# Mutating a nanobody against a Bradyrhizobium DNA polymerase

The target is a DNA-directed DNA polymerase from Bradyrhizobium, possibly just one domain of it.

Target sequence: MDYRFDPEQDYVVVDIETTGAWSSGDRITEIGAVKVRNHQVVDEWHSLVNPQRPIPAKIVELTGITNQMVRDAPVFHEIADSFMAFMGDGIFVGHKRELRLRLSVVRV

Starting nanobody, numbered sequentially along the chain: QVQLVESGGGLVQAGGSLRLSCAASGFTSNLYRMYWYRQAPGKEREWVAAISRLGRTTEYADSVKGRFTISRDNAKNTVYLQMNSLKPEDTAVYYCYVRDGGGYWGQGTQVTVSA

The two are predicted to dock like this:
Amino acid sequence: MDYRFDPEQDYVVVDIETTGAWSSGDRITEIGAVKVRNHQVVDEWHSLVNPQRPIPAKIVELTGITNQMVRDAPVFHEIADSFMAFMGDGIFVGHKRELRLRLSVVRV
Amino acid sequence: QVQLVESGGGLVQAGGSLRLSCAASGFTSNLYRMYWYRQAPGKEREWVAAISRLGRTTEYADSVKGRFTISRDNAKNTVYLQMNSLKPEDTAVYYCYVRDGGGYWGQGTQVTVSA
Repeated sequence: MDYRFDPEQDYVVVDIETTGAWSSGDRITEIGAVKVRNHQVVDEWHSLVNPQRPIPAKIVELTGITNQMVRDAPVFHEIADSFMAFMGDGIFVGHKRELRLRLSVVRV
Repeated sequence: QVQLVESGGGLVQAGGSLRLSCAASGFTSNLYRMYWYRQAPGKEREWVAAISRLGRTTEYADSVKGRFTISRDNAKNTVYLQMNSLKPEDTAVYYCYVRDGGGYWGQGTQVTVSA
């Protein structure tokens, strides 16, 4: 693990929740992110996301994200530009490699 | 070890107010998303409100919008649910919930709203 830290560089720590189906069929249901600069949280961004499919009951139980919660939420393409603007020139930091791969398809 | 403790529940007449607290401890960071859920007798647990890590974003179930307000004090590692204009339908056990690598539930606090 590289512990060197550029105090002038933004790092954006991102986590997501999904419908939990196949990795190729998974849909995002929630994105949360915090921006860190010089060891301080300086901003945050968050959205629920309408996955445009039912969330399986098992996933509702595991995550607490219900179909009611996401029904009126924006679909992914409606928030993608806002998320990429929040990212700016920040370095993406994810909790899991699989989550970073899913976000890597977001266009700038 | 992670611990979530709800407090502030009780018996109140319809139209009254209560403020619930959820104190969190044992997390490696005090930056976590917090959710309130409730469960009435014989019903499934339902989501009530959510608040982002810094408190800048809040969300509410339709049944409580305009009456309930979620807030947080990160210095005290505590999230609040201000409940106004209470109705008998709000009677439930209220739980706080945190996702931070895993899911953590509090033990719940009873809210009873009498007609």

All structures and binding outcomes here are computer predictions, not measurements.

1. In the Leu54→Val mutant, the predicted interaction with the target is preserved. The binder's CDR2 leucine packs against target Val41, Asp43 and Glu44, and hydrogen-bonds to Glu44 through its backbone. The shorter valine yields no reliable pose, so its contacts are unknown. The starting design remains the baseline.

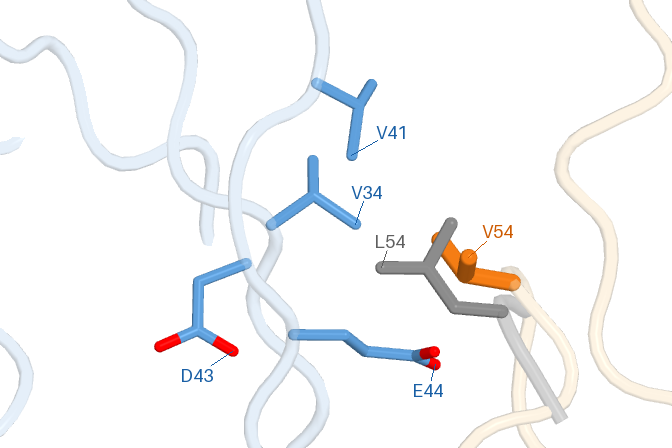
Leu54→Val near target Val41, Asp43 and Glu44, with the old side chain gray, the new one orange and target residues blue. Throughout, dashed lines are the polar contacts of just the one model drawn; a bond that most other predictions lack is treated as absent in the text.

2. The mutant combining Arg33→Gly, Tyr35→Leu, Ser52→Gly and Gly55→Leu is predicted to bind less avidly than the baseline. In CDR1, Arg33 and Tyr35 engage target Glu30, while CDR2's Ser52 and Gly55 hydrogen-bond to target Glu44. Removing three polar side chains may leave these acids short of partners, but the pose is uncertain. The set is dropped.

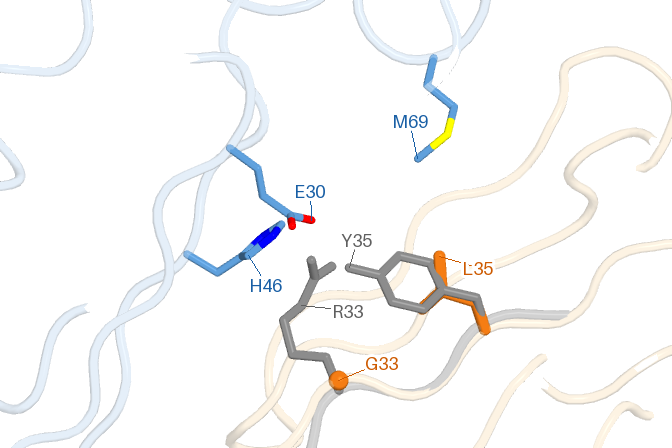
Arg33→Gly and Tyr35→Leu, overlaid on the earlier pose, near target Glu30, His46 and Met69.

3. Arg53→Pro is predicted to make the binder more potent. This CDR2 position trades a salt bridge to target Asp15 and a backbone hydrogen bond to Glu44 for packing on target Val34 and Glu44. The pose shifts, and binder Tyr32 and Asp100 pick up target Arg100, so the benefit may come from repositioning as much as from proline's own contacts. This becomes the baseline.

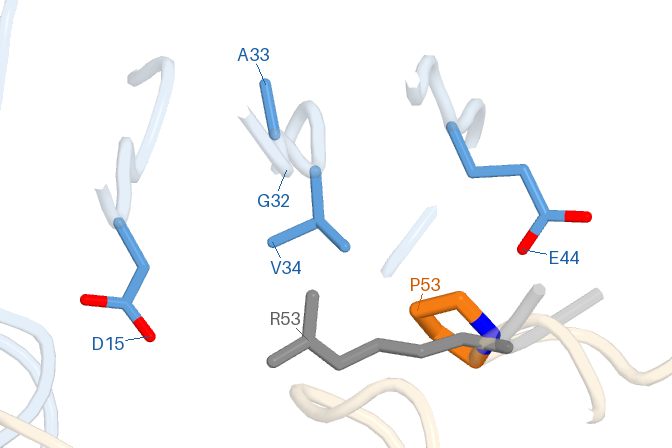
Arg53→Pro near target Asp15, Val34 and Glu44.

4. With Thr57→Ile and Thr58→Lys in CDR2, the modelled interaction holds about steady. Thr57 only grazes target Glu44, whereas isoleucine packs on Glu44 and Trp45. Position 58 makes no lasting contact either way. The links to target Arg100 disappear, perhaps offsetting the new packing, and the baseline stays.

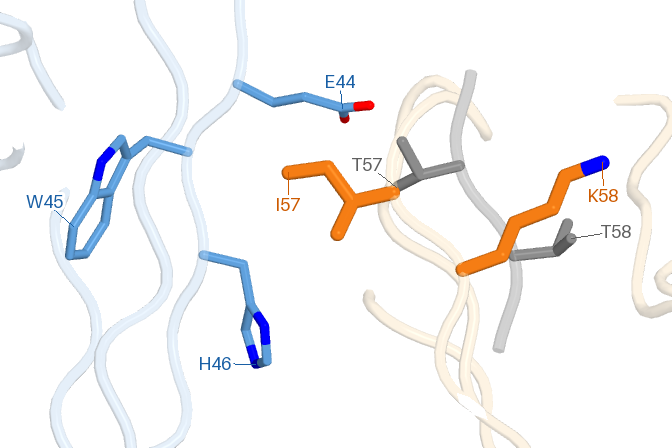
Thr57→Ile and Thr58→Lys near target Glu44, Trp45 and His46.

5. The Leu31→Pro, Leu54→Lys mutant is expected to bind far less avidly and is discarded. Leu31 in CDR1 makes a backbone hydrogen bond to target Lys96, and Leu54 packs on target Val41, Asp43 and Glu44. Proline restricts the backbone and lysine puts charge beside a valine. Either could hurt, but no dependable pose shows which.

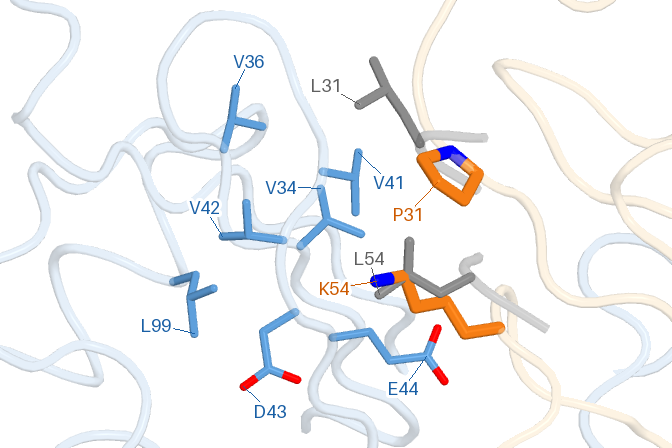
Leu54→Lys and Leu31→Pro near target Val34, Val41, Asp43 and Glu44.

6. Together, Arg33→Gln, Tyr35→Gln, Gly55→Lys and Arg99→Val render the binder far less potent in the prediction. Arg33 and Tyr35 hydrogen-bond to target His46 and Glu30 respectively, and CDR3's Arg99 forms salt bridges with target Glu17 and Glu30. Valine cannot pair with acids, though four mutations and an unresolved pose prevent assigning blame. None is kept.

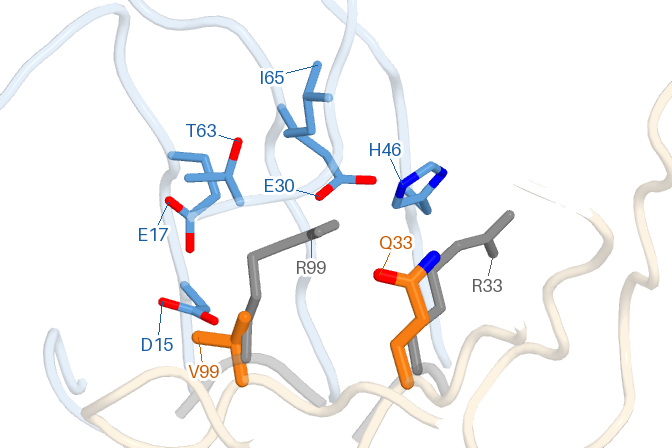
Arg99→Val and Arg33→Gln, overlaid on the earlier pose, near target Glu17, Glu30 and His46.

7. In the Leu31→Glu, Gly101→His mutant, predicted binding is largely unchanged. The CDR3 histidine packs on and hydrogen-bonds to target His95, which glycine hardly reaches. Glu31 only brushes target Val34 and Val41, and the bonds to target Lys96 and Arg100 are gone. Gains and losses appear to cancel, and the baseline stands.

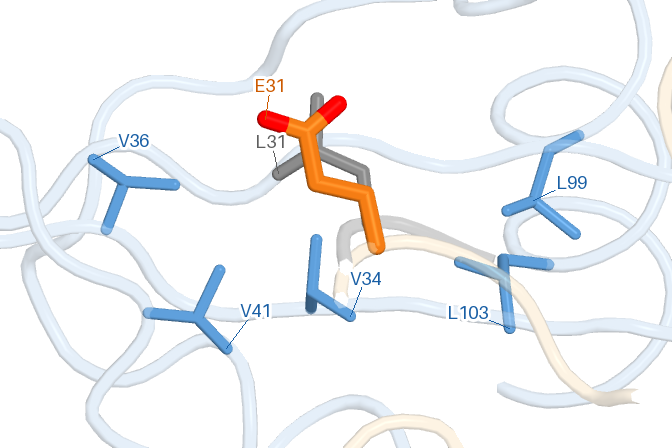
Leu31→Glu near target Val34, Val36 and Val41.

8. The Arg56→Tyr mutant is expected to bind much less avidly and is rejected. This CDR2 arginine forms a salt bridge with target Asp43 and packs on Glu44. The model cannot place the mutant reliably, but losing a positive charge beside two acids is a plausible cause.

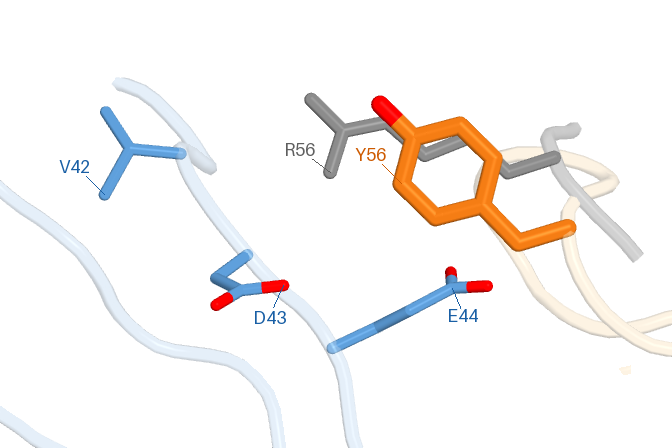
Arg56→Tyr near target Val42, Asp43 and Glu44.

9. Asn30→Asp with Arg99→Ser sharply lowers predicted potency, leaving no trustworthy pose. CDR1's Asn30 scarcely meets target Val41, whereas Arg99 bridges target Glu17 and Glu30. Short, neutral serine is the likelier culprit, although aspartate also adds negative charge near an acidic surface. The baseline stays.

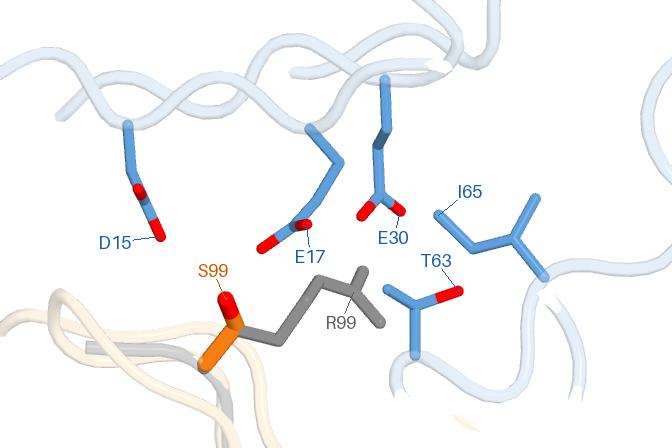
Arg99→Ser, overlaid on the earlier pose, near target Glu17, Glu30, Thr63 and Ile65.

10. In the Asn30→Val, Gly55→Tyr mutant, the computed interaction is greatly weakened. The original residues only skim target Val41 and Glu44, so lost contacts explain little, and the new pose is uncertain. The CDR2 turn may need glycine's small size or flexibility. Both mutations are dropped.

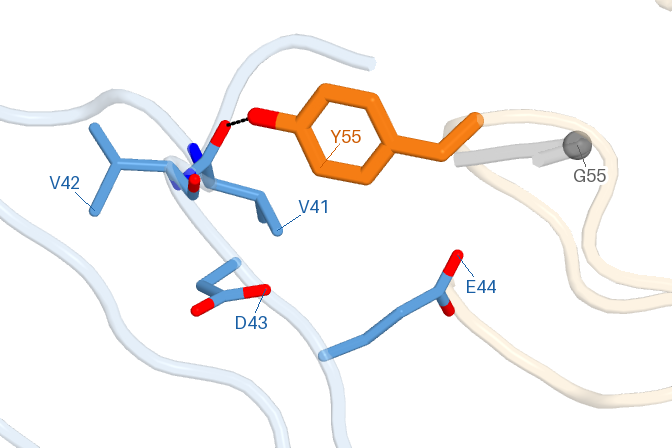
Gly55→Tyr near target Val41, Asp43 and Glu44.

11. The mutant carrying Gly26→Glu, Arg33→Thr, Arg56→Asn and Asp100→Gln is expected to bind far less avidly. Gly26 in CDR1 has no regular partner, but Arg33 holds target His46, and Arg56 and Asp100 pair with target Asp43 and Arg100. Neutralizing both salt bridges could explain the drop, though no firm pose confirms it. The set is discarded.

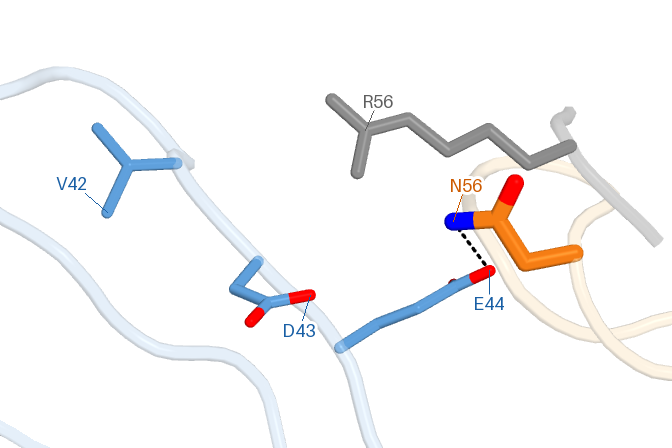
Arg56→Asn near target Val42, Asp43 and Glu44.

12. Leu31→Lys leaves the binder neither more nor less potent in the prediction. Like glutamate before it, lysine lightly touches target Val34 and Val41 and lacks the backbone bond to Lys96. Links to target Arg100 and the salt bridge to Glu17 also vanish, so the contacts do not explain the tie. Leucine stays.

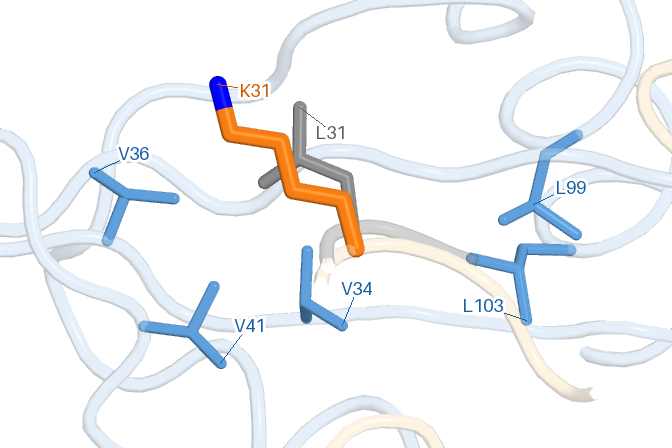
Leu31→Lys near target Val34, Val36 and Val41.

13. In the Arg33→Val, Thr57→Ile mutant, the predicted interaction is strengthened. Valine gives up arginine's hold on target His46, while isoleucine packs along target Glu44, Trp45 and His46. The pose shifts: binder Tyr35 meets target Met69 and framework Trp47 engages target Leu48 and Gln68, although binder Tyr37 and Tyr97 each lose a contact. Broader packing may explain the gain, but neither mutation is tested alone. Both enter the baseline.

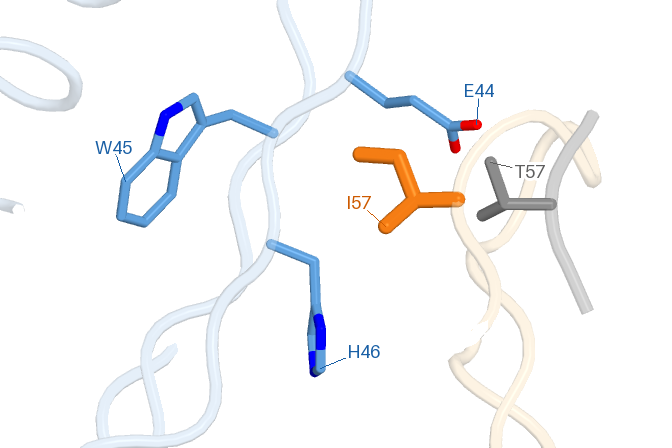
Thr57→Ile near target Glu44, Trp45 and His46.

14. The Tyr97→Val mutant is predicted to bind far less avidly. This CDR3 tyrosine packs on target Thr63 and Gly64 and hydrogen-bonds to the Thr63 backbone. Valine makes no persistent contact, presumably lacking both the reach and the hydroxyl. Tyrosine stays.

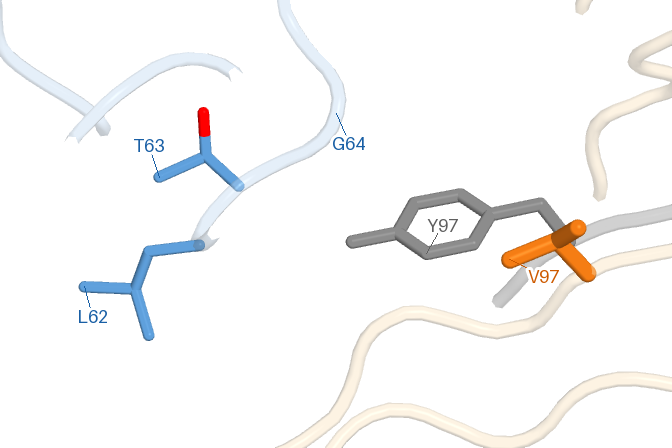
Tyr97→Val near target Leu62, Thr63 and Gly64.

15. Arg99→Lys is predicted to make the binder much less potent. Lysine keeps the salt bridges to target Glu17 and Glu30, but loses the packing on Ile65 and the hydrogen bond to the Thr63 backbone. Charge alone seems insufficient: arginine's flat guanidinium group can serve more partners at once. Arginine stays.

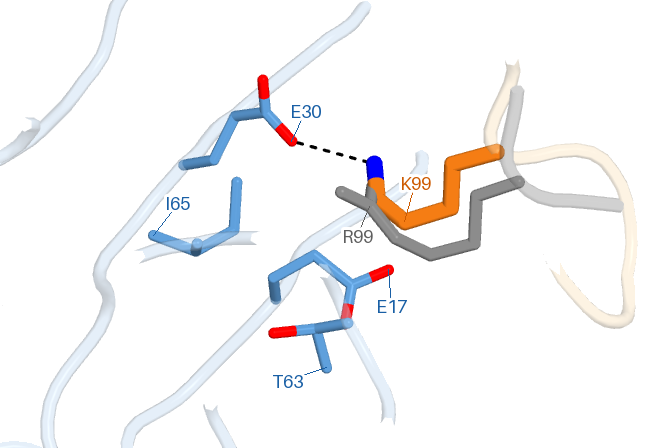
Arg99→Lys near target Glu17, Glu30, Thr63 and Ile65.

16. With Pro53→Arg, Arg56→Lys, Thr58→Lys and Gly103→Pro, the modelled interaction grows stronger. Arg53 trades packing on target Val34 for its original backbone hydrogen bond to Glu44. Lys56 keeps the salt bridge to target Asp43 and adds packing on Glu44. Lys58 and CDR3's Pro103 make no stable contacts, and binder Asp100 now lies near the like-charged target Asp15. Extra positive charge may suit this acidic face, but no single mutation can be credited. All four are kept.

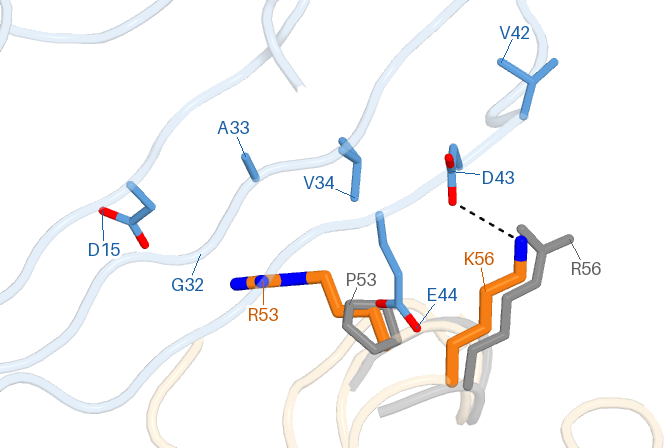
Arg56→Lys and Pro53→Arg near target Asp15, Val34, Asp43 and Glu44.

Mutant 16 is the best design overall, with a confidently modelled interface and far stronger predicted binding than the start. Its net mutations are Arg33→Val, Arg56→Lys, Thr57→Ile, Thr58→Lys and Gly103→Pro.

Final sequence: QVQLVESGGGLVQAGGSLRLSCAASGFTSNLYVMYWYRQAPGKEREWVAAISRLGKIKEYADSVKGRFTISRDNAKNTVYLQMNSLKPEDTAVYYCYVRDGGPYWGQGTQVTVSA

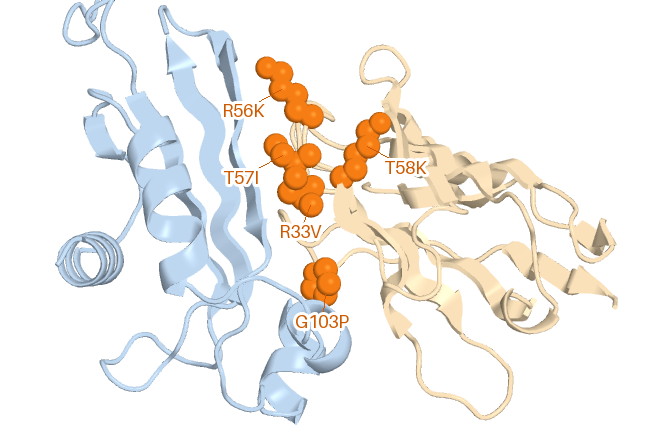
The final complex, with the target pale blue, the binder pale orange and side chains that differ from the start as orange spheres.

The predictions favor a binder that holds two patches. Along the target strand from Val41 to His46, CDR2 supplies hydrogen bonds to Glu44, hydrophobic packing from Leu54 and Ile57, and a positive charge at position 56, arginine or lysine, facing Asp43. At target Glu17, Glu30 and the Thr63–Ile65 stretch, CDR3 needs arginine at 99 and a long, hydrogen-bonding aromatic such as tyrosine at 97. Binder Tyr35, Tyr37 and Trp47 add packing around target Met69.

Binder position 31 tolerates either charge, and positions 33 and 53 can do without arginine in some settings. The predictions argue against shrinking Tyr97, replacing Arg99 even with lysine, or removing the charge at 56. Larger residues at Gly55 also look risky, although they appear only alongside other mutations.